Student: What surface of the target does this antibody Fv cover?

Tutor: Mainly a helical stretch of a DUF4939 domain-containing protein from Elapidae, running from a nonpolar patch through polar side chains to an acidic cluster.

Student: Here is the target: IKGMGKKGGSSRPGAPVGAIARRRRTPKVPPLEVKYGGDPKELGFFLAQVWNHMEEYGEDFSSEAAKVRCVTRALEGTAAKWMVTLHNDNDPLLMNYDLFMTRLQGWIE

And the starting Fv: VH: QVQLVQSGAEVKKPGASVKVSCKAFGYTFTSHLAHWVRQAPGQGLEWVGWIRPRSGRTNYAQKFQGRVTMTRDTSISTAYMELSRLRSDDTAVYYCARLGPPKTEFAIWGQGTMVTVSS VL: DIQMTQSPSSVSASVGDRVTIACRASESIYSLLNWYQQRPGKAPQLLIYAASKLESGVPSRFSGSGSGTDFTLTINSLQPEDFATYYCQQGLRSPRTFGGGTKLEIK

Backbone model:
């Protein structure tokens, strides 16, 4: 038997017992299906994908910061480098989806 | 294959209501908005609104607010659009449609449902 | 709302002709402009998305261009099956808005 006796086989602390702890539906928001690497010619397409994604799923996010993380996970290349500077500076844009999107939209200019 | 199949043509009198259905095949119904677009005879295309099948939340064009109700039955992958207090200028073909990947364009259309409102 | 203006409203042409249809958006939609063909009695069918990208199965005689607010659909060497109505539509956000259409008729 695999790992017959892990002494560490116990549940994590706070884990719900059976199904009784699952009283709220928590819809899983899928990730964006596109990536953005920083090419100005592709920015409009990426913005539309994000806005359409938020139209469909926006109310399922737990916070504004969660919406921003959904977008930043799709950033690559020079766009990801910009996102890293926001994290390093603890920039308040990471907590405000609308302002984050406005800054991303103007990023090339 | 991915397709949307709509209910048959309807003839109604002014003041009545009509409910059009749209059954989805070949994709996960609850993963995509169901949009509705109408077209009066000889006229262009007009967006009516959408329903999110998973939650039932809706978004209607301002012109239809208060007269349109969109619902769905996820157990049979079907969206519905009901238009009340019909007028003769509601005579149109009503289409359901879905954004395709990527989610910017209507890649999938139902065949349309003709609704005729005659006095 | 983003208003879409399409011109001309109709055009008469012969098989083999080249036809150009224009579409203008009331604000920048970047390259997020879609074109649809609608044959009489049929649902619209997607031809072009993102201003210039052909949908699968669309003949290469169709092409699209433009960005920002001004867009063009071009049909080279018209075929009999191309006589239909054409619509542009902005793909940026809801409400989803369409141009008024261009009816292409045989001369």
């Amino acid at each position: 038997i695999k790992g017959m006796g892990k002494k560490g086989g116990s549940s994590r602390p706070g884990a719900p017992v059976g199904a009784i702890a699952r009283r709220r539906r928590t819809p899983k928001v899928p990730p964006l299906e596109v990536k953005y690497g920083g090419d100005p010619k592709e920015l409009g397409f990426f913005l539309a994908q994000v806005w359409n994604h938020m139209e469909e799923y926006g109310e399922d996010f737990s916070s504004e910061a969660a919406k921003v993380r959904c977008v930043t996970r799709a950033l690559e290349g020079t766009a990801a480098k910009w996102m890293v500077t926001l994290h390093n500076d603890n920039d308040p844009l990471l907590m405000n989806y609308d302002l984050f999107m406005t800054r991303l939209q103007g990023w090339i200019e | 294959q991915v397709q949307l199949v709509q209910s048959g043509a309807e003839v109604k009198k002014p003041g009545a209501s009509v409910k059009v259905s749209c059954k989805a095949f070949g994709y996960t119904f609850t993963s995509h908005l169901a949009h509705w677009v109408r077209q009066a005879p000889g006229q262009g295309l007009e967006w009516v609104g959408w329903i999110r099948p998973r939650s039932g939340r809706t978004n209607y064009a301002q012109k239809f607010q208060g007269r349109v109700t969109m619902t769905r039955d996820t157990s049979i992958s079907t969206a519905y659009m009901e238009l009340s207090r019909l007028r003769s200028d509601d005579t149109a073909v009503y289409y359901c449609a879905r954004l395709g990947p990527p989610k910017t364009e209507f890649a999938i259309w139902g065949q349309g449902t003709m609704v005729t409102v005659s006095s | 709302d983003i208003q879409m203006t399409q011109s001309p409203s109709s055009v008469s042409a012969s098989v083999g002709d080249r036809v150009t249809i224009a579409c203008r958006a009331s604000e920048s939609i970047y390259s997020l402009l879609n074109w649809y063909q609608q044959r009489p009695g049929k649902a619209p069918q997607l031809l072009i998305y993102a201003a210039s990208k052909l949908e699968s199965g669309v003949p290469s005689r169709f092409s699209g261009s433009g960005s920002g607010t001004d867009f063009t659909l071009t049909i080279n060497s018209l075929q009999p099956e191309d006589f239909a109505t054409y619509y542009c539509q902005q793909g940026l956000r809801s409400p989803r808005t369409f141009g008024g259409g261009t009816k292409l008729e045989i001369k």

Tutor: HC and LC mark the binder's heavy and light chains, each numbered sequentially; unlabelled residues are the target's. All structures and outcomes here are computed predictions, untested by experiment. The best design so far is our reference.

Student: How would HC H32R with HC T104N change engagement with the target?

Tutor: It strengthens predicted engagement and becomes the reference. HC His32 only made a backbone hydrogen bond to Glu56; arginine packs against that acid and forms a salt bridge. HC Asn104 hydrogen-bonds to Gln49, which threonine merely grazed. Meanwhile HC Arg52 moves its salt bridge from Asp60 to Glu59, and HC Pro102 leaves Phe45. Either swap could be responsible.

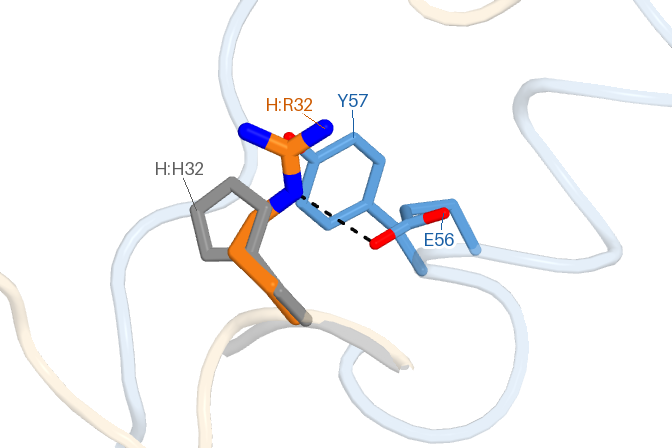
HC H32R beside Glu56 and Tyr57, with the old side chain gray, the new orange and target residues blue. Each close-up shows one of several predicted models, with close polar atoms joined by dashes; the description keeps to bonds found in a majority of the models.

Student: Is HC L33N likely to harm binding?

Tutor: Yes, it's predicted to be very harmful. HC Leu33 rests against Glu55 and Glu56, with a backbone hydrogen bond to the latter. The variant can't be placed reliably, so I can only infer that polar asparagine replaces that packing poorly.

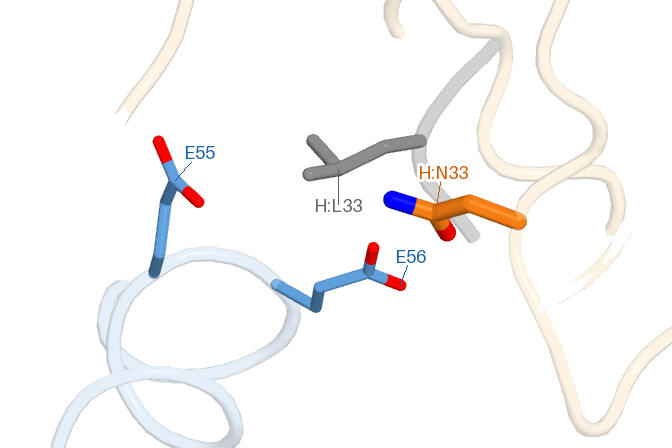
HC L33N near Glu55 and Glu56.

Student: How does HC R52S with LC G91E look for binding?

Tutor: Poor; modelled binding deteriorates sharply. HC Arg52 bonded to Glu55's backbone and paired with Glu59, while LC Gly91 made a backbone hydrogen bond to Asn52. No trustworthy pose emerges, but removing a positive charge and adding a negative one plausibly suits this acidic surface badly.

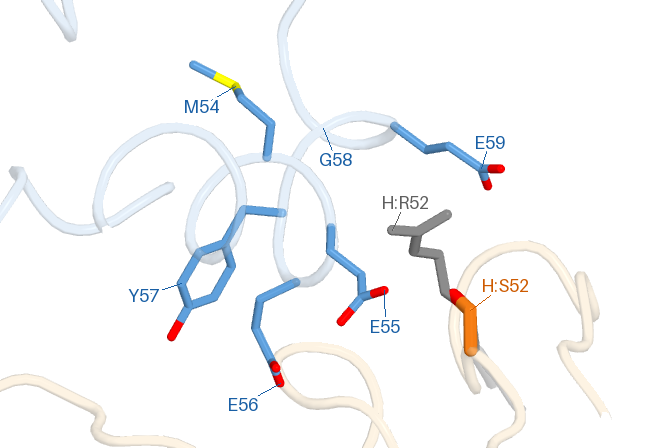
HC R52S overlaid on the reference pose, beside Met54 through Glu59.

Student: Is LC L92K neutral as far as binding goes?

Tutor: No, it's predicted to be beneficial, and joins the reference. Leucine and lysine make the same backbone hydrogen bond to Asn52, so the contacts don't explain the gain.

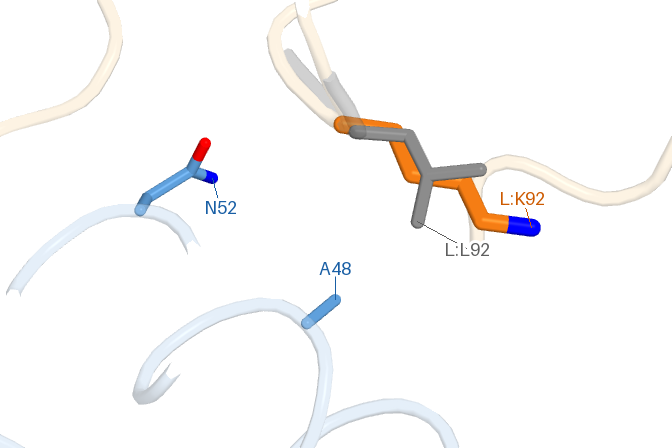
LC L92K near Ala48 and Asn52.

Student: Claim: this new reference binds about equally with or without HC L33N. True or false?

Tutor: False; the variant is predicted to bind far worse. Asparagine still touches Glu56 but loses leucine's backbone bond there and its packing against Glu55. HC Arg32 also lets go of Glu56, suggesting that leucine helps position its neighbour.

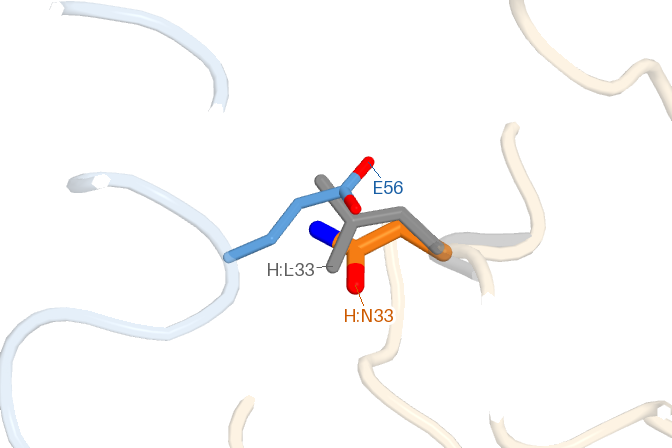
HC L33N beside Glu56.

Student: Before I order HC R54K with LC R96P, does the pair hurt binding?

Tutor: Yes, predicted binding suffers badly. HC Lys54 keeps arginine's salt bridge to Asp60 but not its contact with Pro27. LC Pro96 gives up a hydrogen bond to Asn52 and a salt bridge to Glu55, and HC Arg32 loses Glu56. I suspect the proline, though neither swap is isolated.

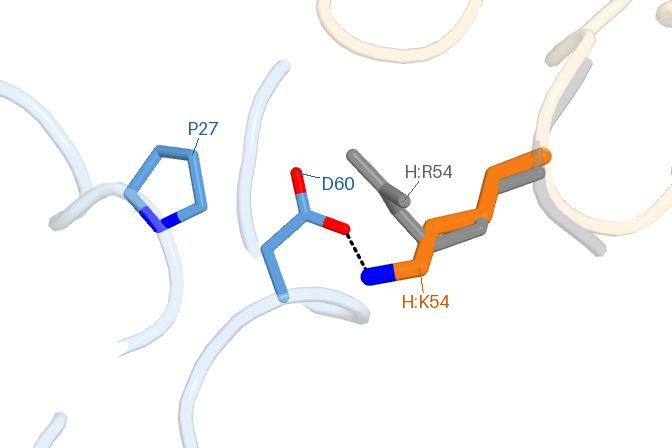
HC R54K with Pro27 and Asp60.

Student: How would HC R32A plus HC S55H change engagement?

Tutor: It greatly weakens computed engagement. Alanine is too short to reproduce HC Arg32's packing against Glu56 and Tyr57, and has no charge for the salt bridge. HC His55 only skims Glu59, where serine made a hydrogen bond. A new contact between HC Arg52 and Tyr57 doesn't compensate.

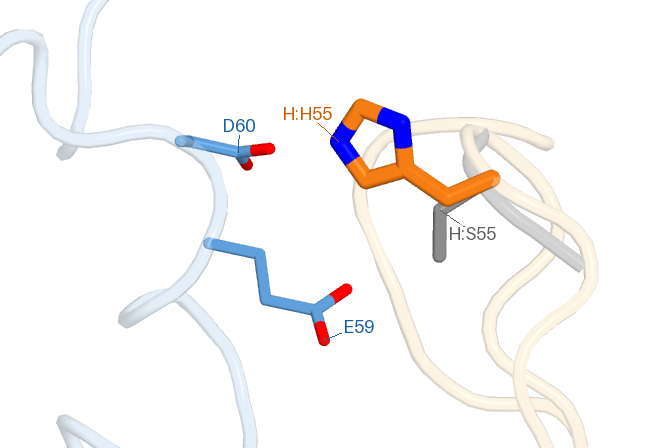
HC S55H near Glu59 and Asp60.

Student: Is LC Y30Q likely to be harmful?

Tutor: Yes, expect much weaker binding. LC Tyr30 lies against Gly44, Phe45 and Ala48; glutamine keeps only the first two. HC Arg32 also trades its Glu56 salt bridge for a hydrogen bond to Tyr57. A broad ring probably covers that nonpolar patch better than a flexible amide.

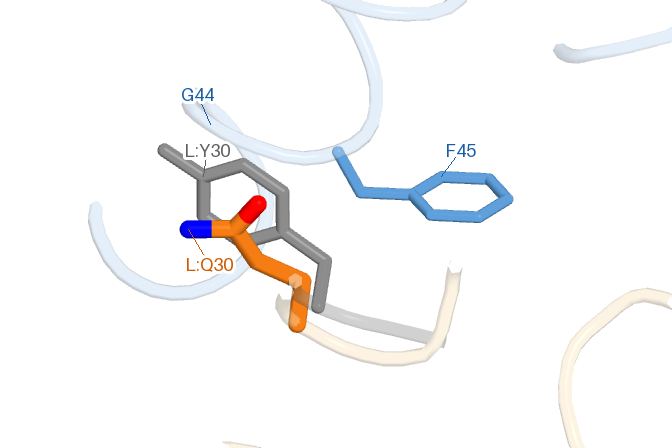
LC Y30Q against Gly44 and Phe45.

Student: How does HC R32N with HC L33H look?

Tutor: Poor; predicted binding falls steeply. HC Asn32 offers Glu56 a hydrogen bond in place of arginine's salt bridge and packing. HC His33 keeps leucine's contacts and adds a bond to Glu55's backbone, and LC packing increases. The lost charge pair may outweigh those additions.

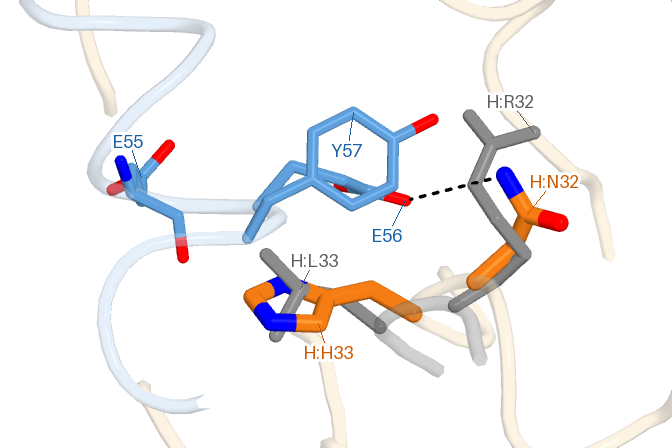
HC R32N and HC L33H with Glu55, Glu56 and Tyr57.

Student: Is HC P102D with HC K103L a neutral change?

Tutor: No, it's beneficial in the predictions, and both swaps enter the reference. HC Lys103 had no stable contact, whereas leucine nestles against Asn52, His53, Glu56 and Tyr57. Even polar residues offer rings and methylene groups to pack against. HC Asp102 loses proline's contact with Glu33 and just brushes Gln49. The new packing is a plausible cause, but the gain belongs to the pair.

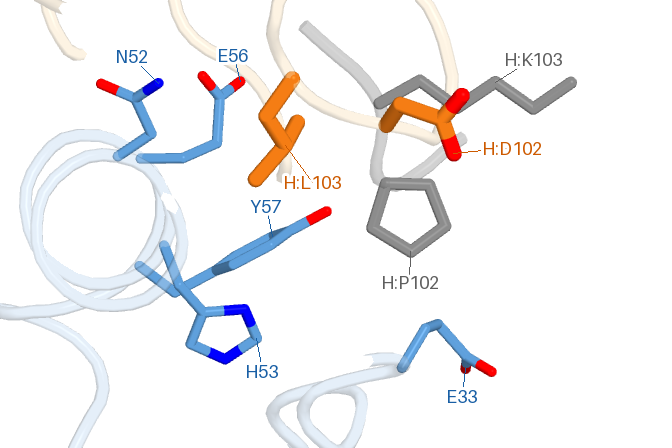
HC P102D and HC K103L with Glu33, Asn52, His53, Glu56 and Tyr57.

Student: Claim: the HC L99E design and the reference bind about equally. True or false?

Tutor: False; its computed binding is far worse. HC Leu99 hardly reaches Glu56, and the variant has no dependable pose. Glutamate might repel Glu56 or disturb its own loop.

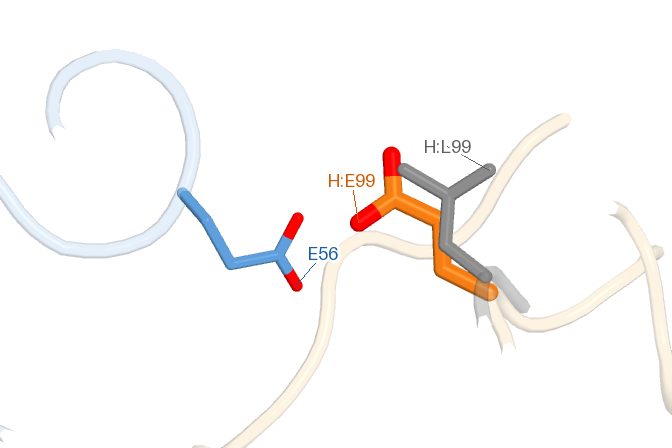
HC L99E overlaid on the reference pose, near Glu56.

Student: Before LC Y30F goes on the order sheet, does it hurt binding?

Tutor: No, it's predicted to be essentially neutral, and the reference keeps tyrosine. Both rings cover Gly44 and Phe45, so the hydroxyl seems dispensable.

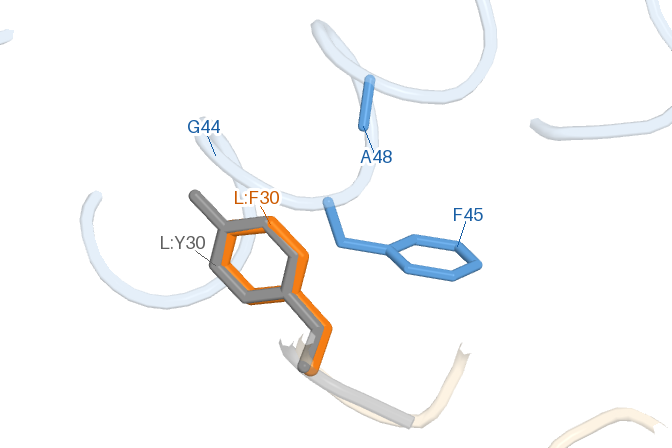
LC Y30F with Gly44, Phe45 and Ala48.

Student: How would HC S55T with HC R57Q change engagement?

Tutor: It leaves predicted engagement about unchanged, so the reference stands. Glu59 loses its hydrogen bond from HC Ser55 and its salt bridges with HC Arg57 and HC Arg52, while its backbone gains a bond from HC Arg54. Pairing with Glu59's side chain apparently matters little, or the new bond compensates.

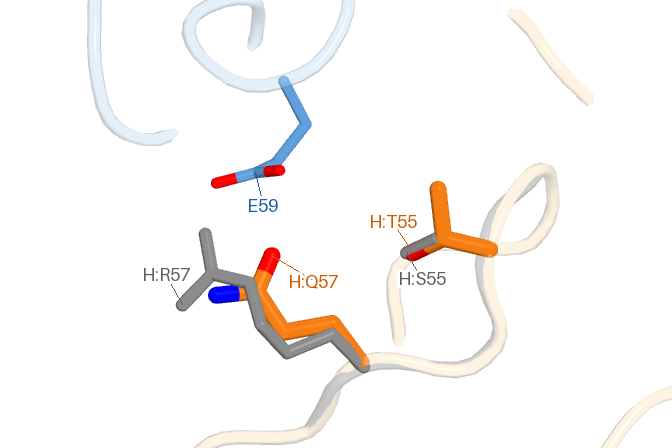
HC S55T and HC R57Q around Glu59.

Student: Is HC S31R likely to harm binding?

Tutor: No, the prediction is neutral, and it isn't kept. Serine lightly touched Tyr57; arginine reaches Lys28's backbone with a hydrogen bond. Perhaps immobilizing a long side chain costs what that bond earns.

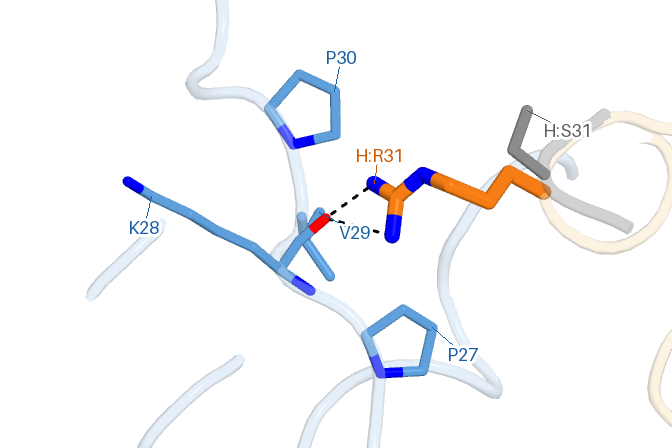
HC S31R beside Pro27, Lys28, Val29 and Pro30.

Student: How does HC L103Y with LC R96N look for binding?

Tutor: Poor; modelled binding is much worse. The pose shifts, and HC Tyr103 meets Phe45 instead of leucine's site around His53. LC Asn96 loses arginine's hold on Asn52 and Glu55, while HC Arg57, HC Asn104 and LC Lys92 also shed contacts. Tyrosine's bulk, the missing charge, or both could be responsible.

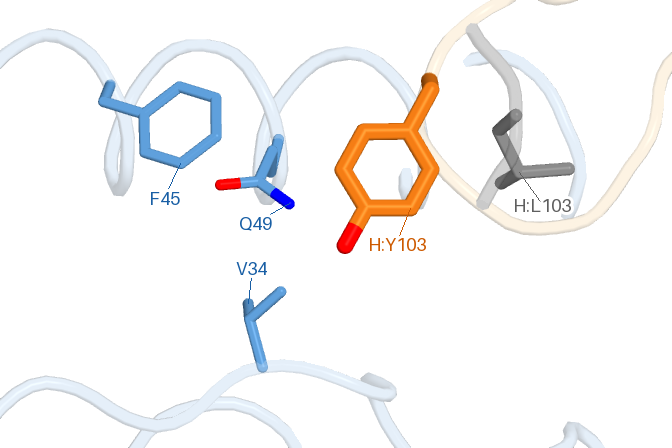
HC L103Y with Val34, Phe45 and Gln49.

Student: Is HC R54G with LC Y30D neutral?

Tutor: No, it's predicted to be detrimental. Glycine abandons HC Arg54's salt bridge to Asp60 and its contact with Pro27. LC Asp30 still touches Gly44 and Phe45, but puts a charge where a ring met nonpolar surface. Either could account for the loss.

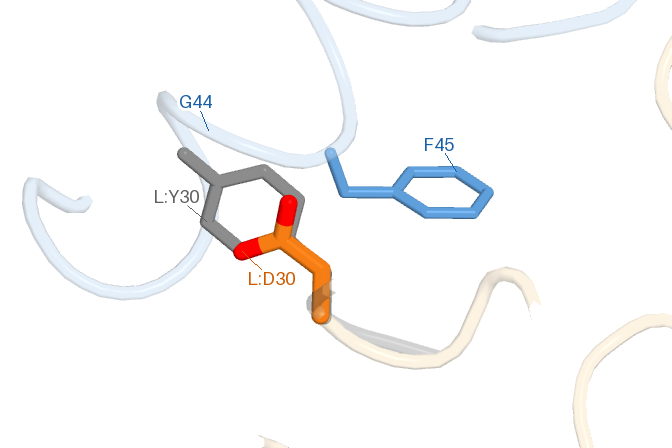
LC Y30D against Gly44 and Phe45.

Student: Claim: the LC K92Q design and the reference bind about equally. True or false?

Tutor: True, as predicted, so lysine stays. The backbone hydrogen bond to Asn52 persists, and a positive charge seems unnecessary here.

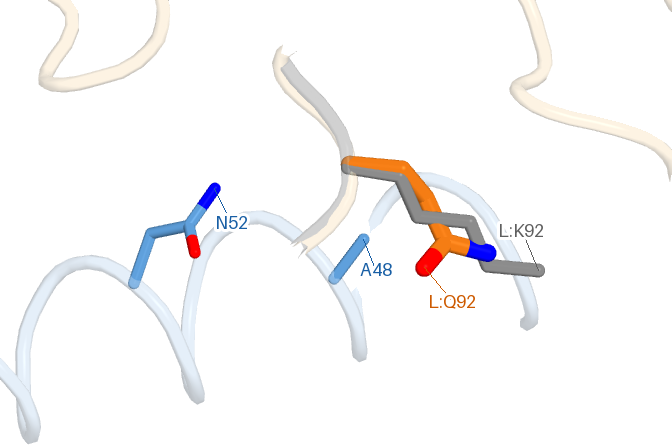
LC K92Q near Ala48 and Asn52.

Student: Which design comes out best overall?

Tutor: The one carrying HC H32R, P102D, K103L and T104N, plus LC L92K. It's predicted to bind far better than the start, with a confidently modelled interface.

Its sequence is: VH: QVQLVQSGAEVKKPGASVKVSCKAFGYTFTSRLAHWVRQAPGQGLEWVGWIRPRSGRTNYAQKFQGRVTMTRDTSISTAYMELSRLRSDDTAVYYCARLGPDLNEFAIWGQGTMVTVSS VL: DIQMTQSPSSVSASVGDRVTIACRASESIYSLLNWYQQRPGKAPQLLIYAASKLESGVPSRFSGSGSGTDFTLTINSLQPEDFATYYCQQGKRSPRTFGGGTKLEIK

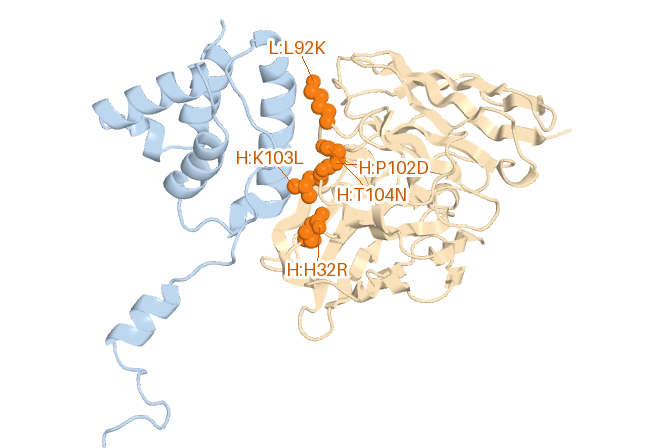
The final complex, with the target pale blue, the binder pale orange and changed side chains as orange spheres.

Student: So what does this target want from a binder?

Tutor: The predictions favor arginines facing the acidic cluster: HC Arg32 at Glu56, LC Arg96 at Glu55, and probably HC Arg52 and HC Arg54 alongside, though that evidence comes from paired swaps. They favor leucine packing at HC 33 and HC 103, and an aromatic ring at LC 30 over Gly44 and Phe45. Hydrogen bonds complete the interface, from HC Asn104 to Gln49 and Asn52, and from the never-varied HC Trp50 and LC Ser94 to Glu55.

There is some latitude at HC 31, HC 57 and LC 92. The predictions argue against adding acids at HC 99 or possibly LC 91, putting small polar side chains at HC 33 or LC 30, and above all breaking the salt bridges to Glu55 and Glu56.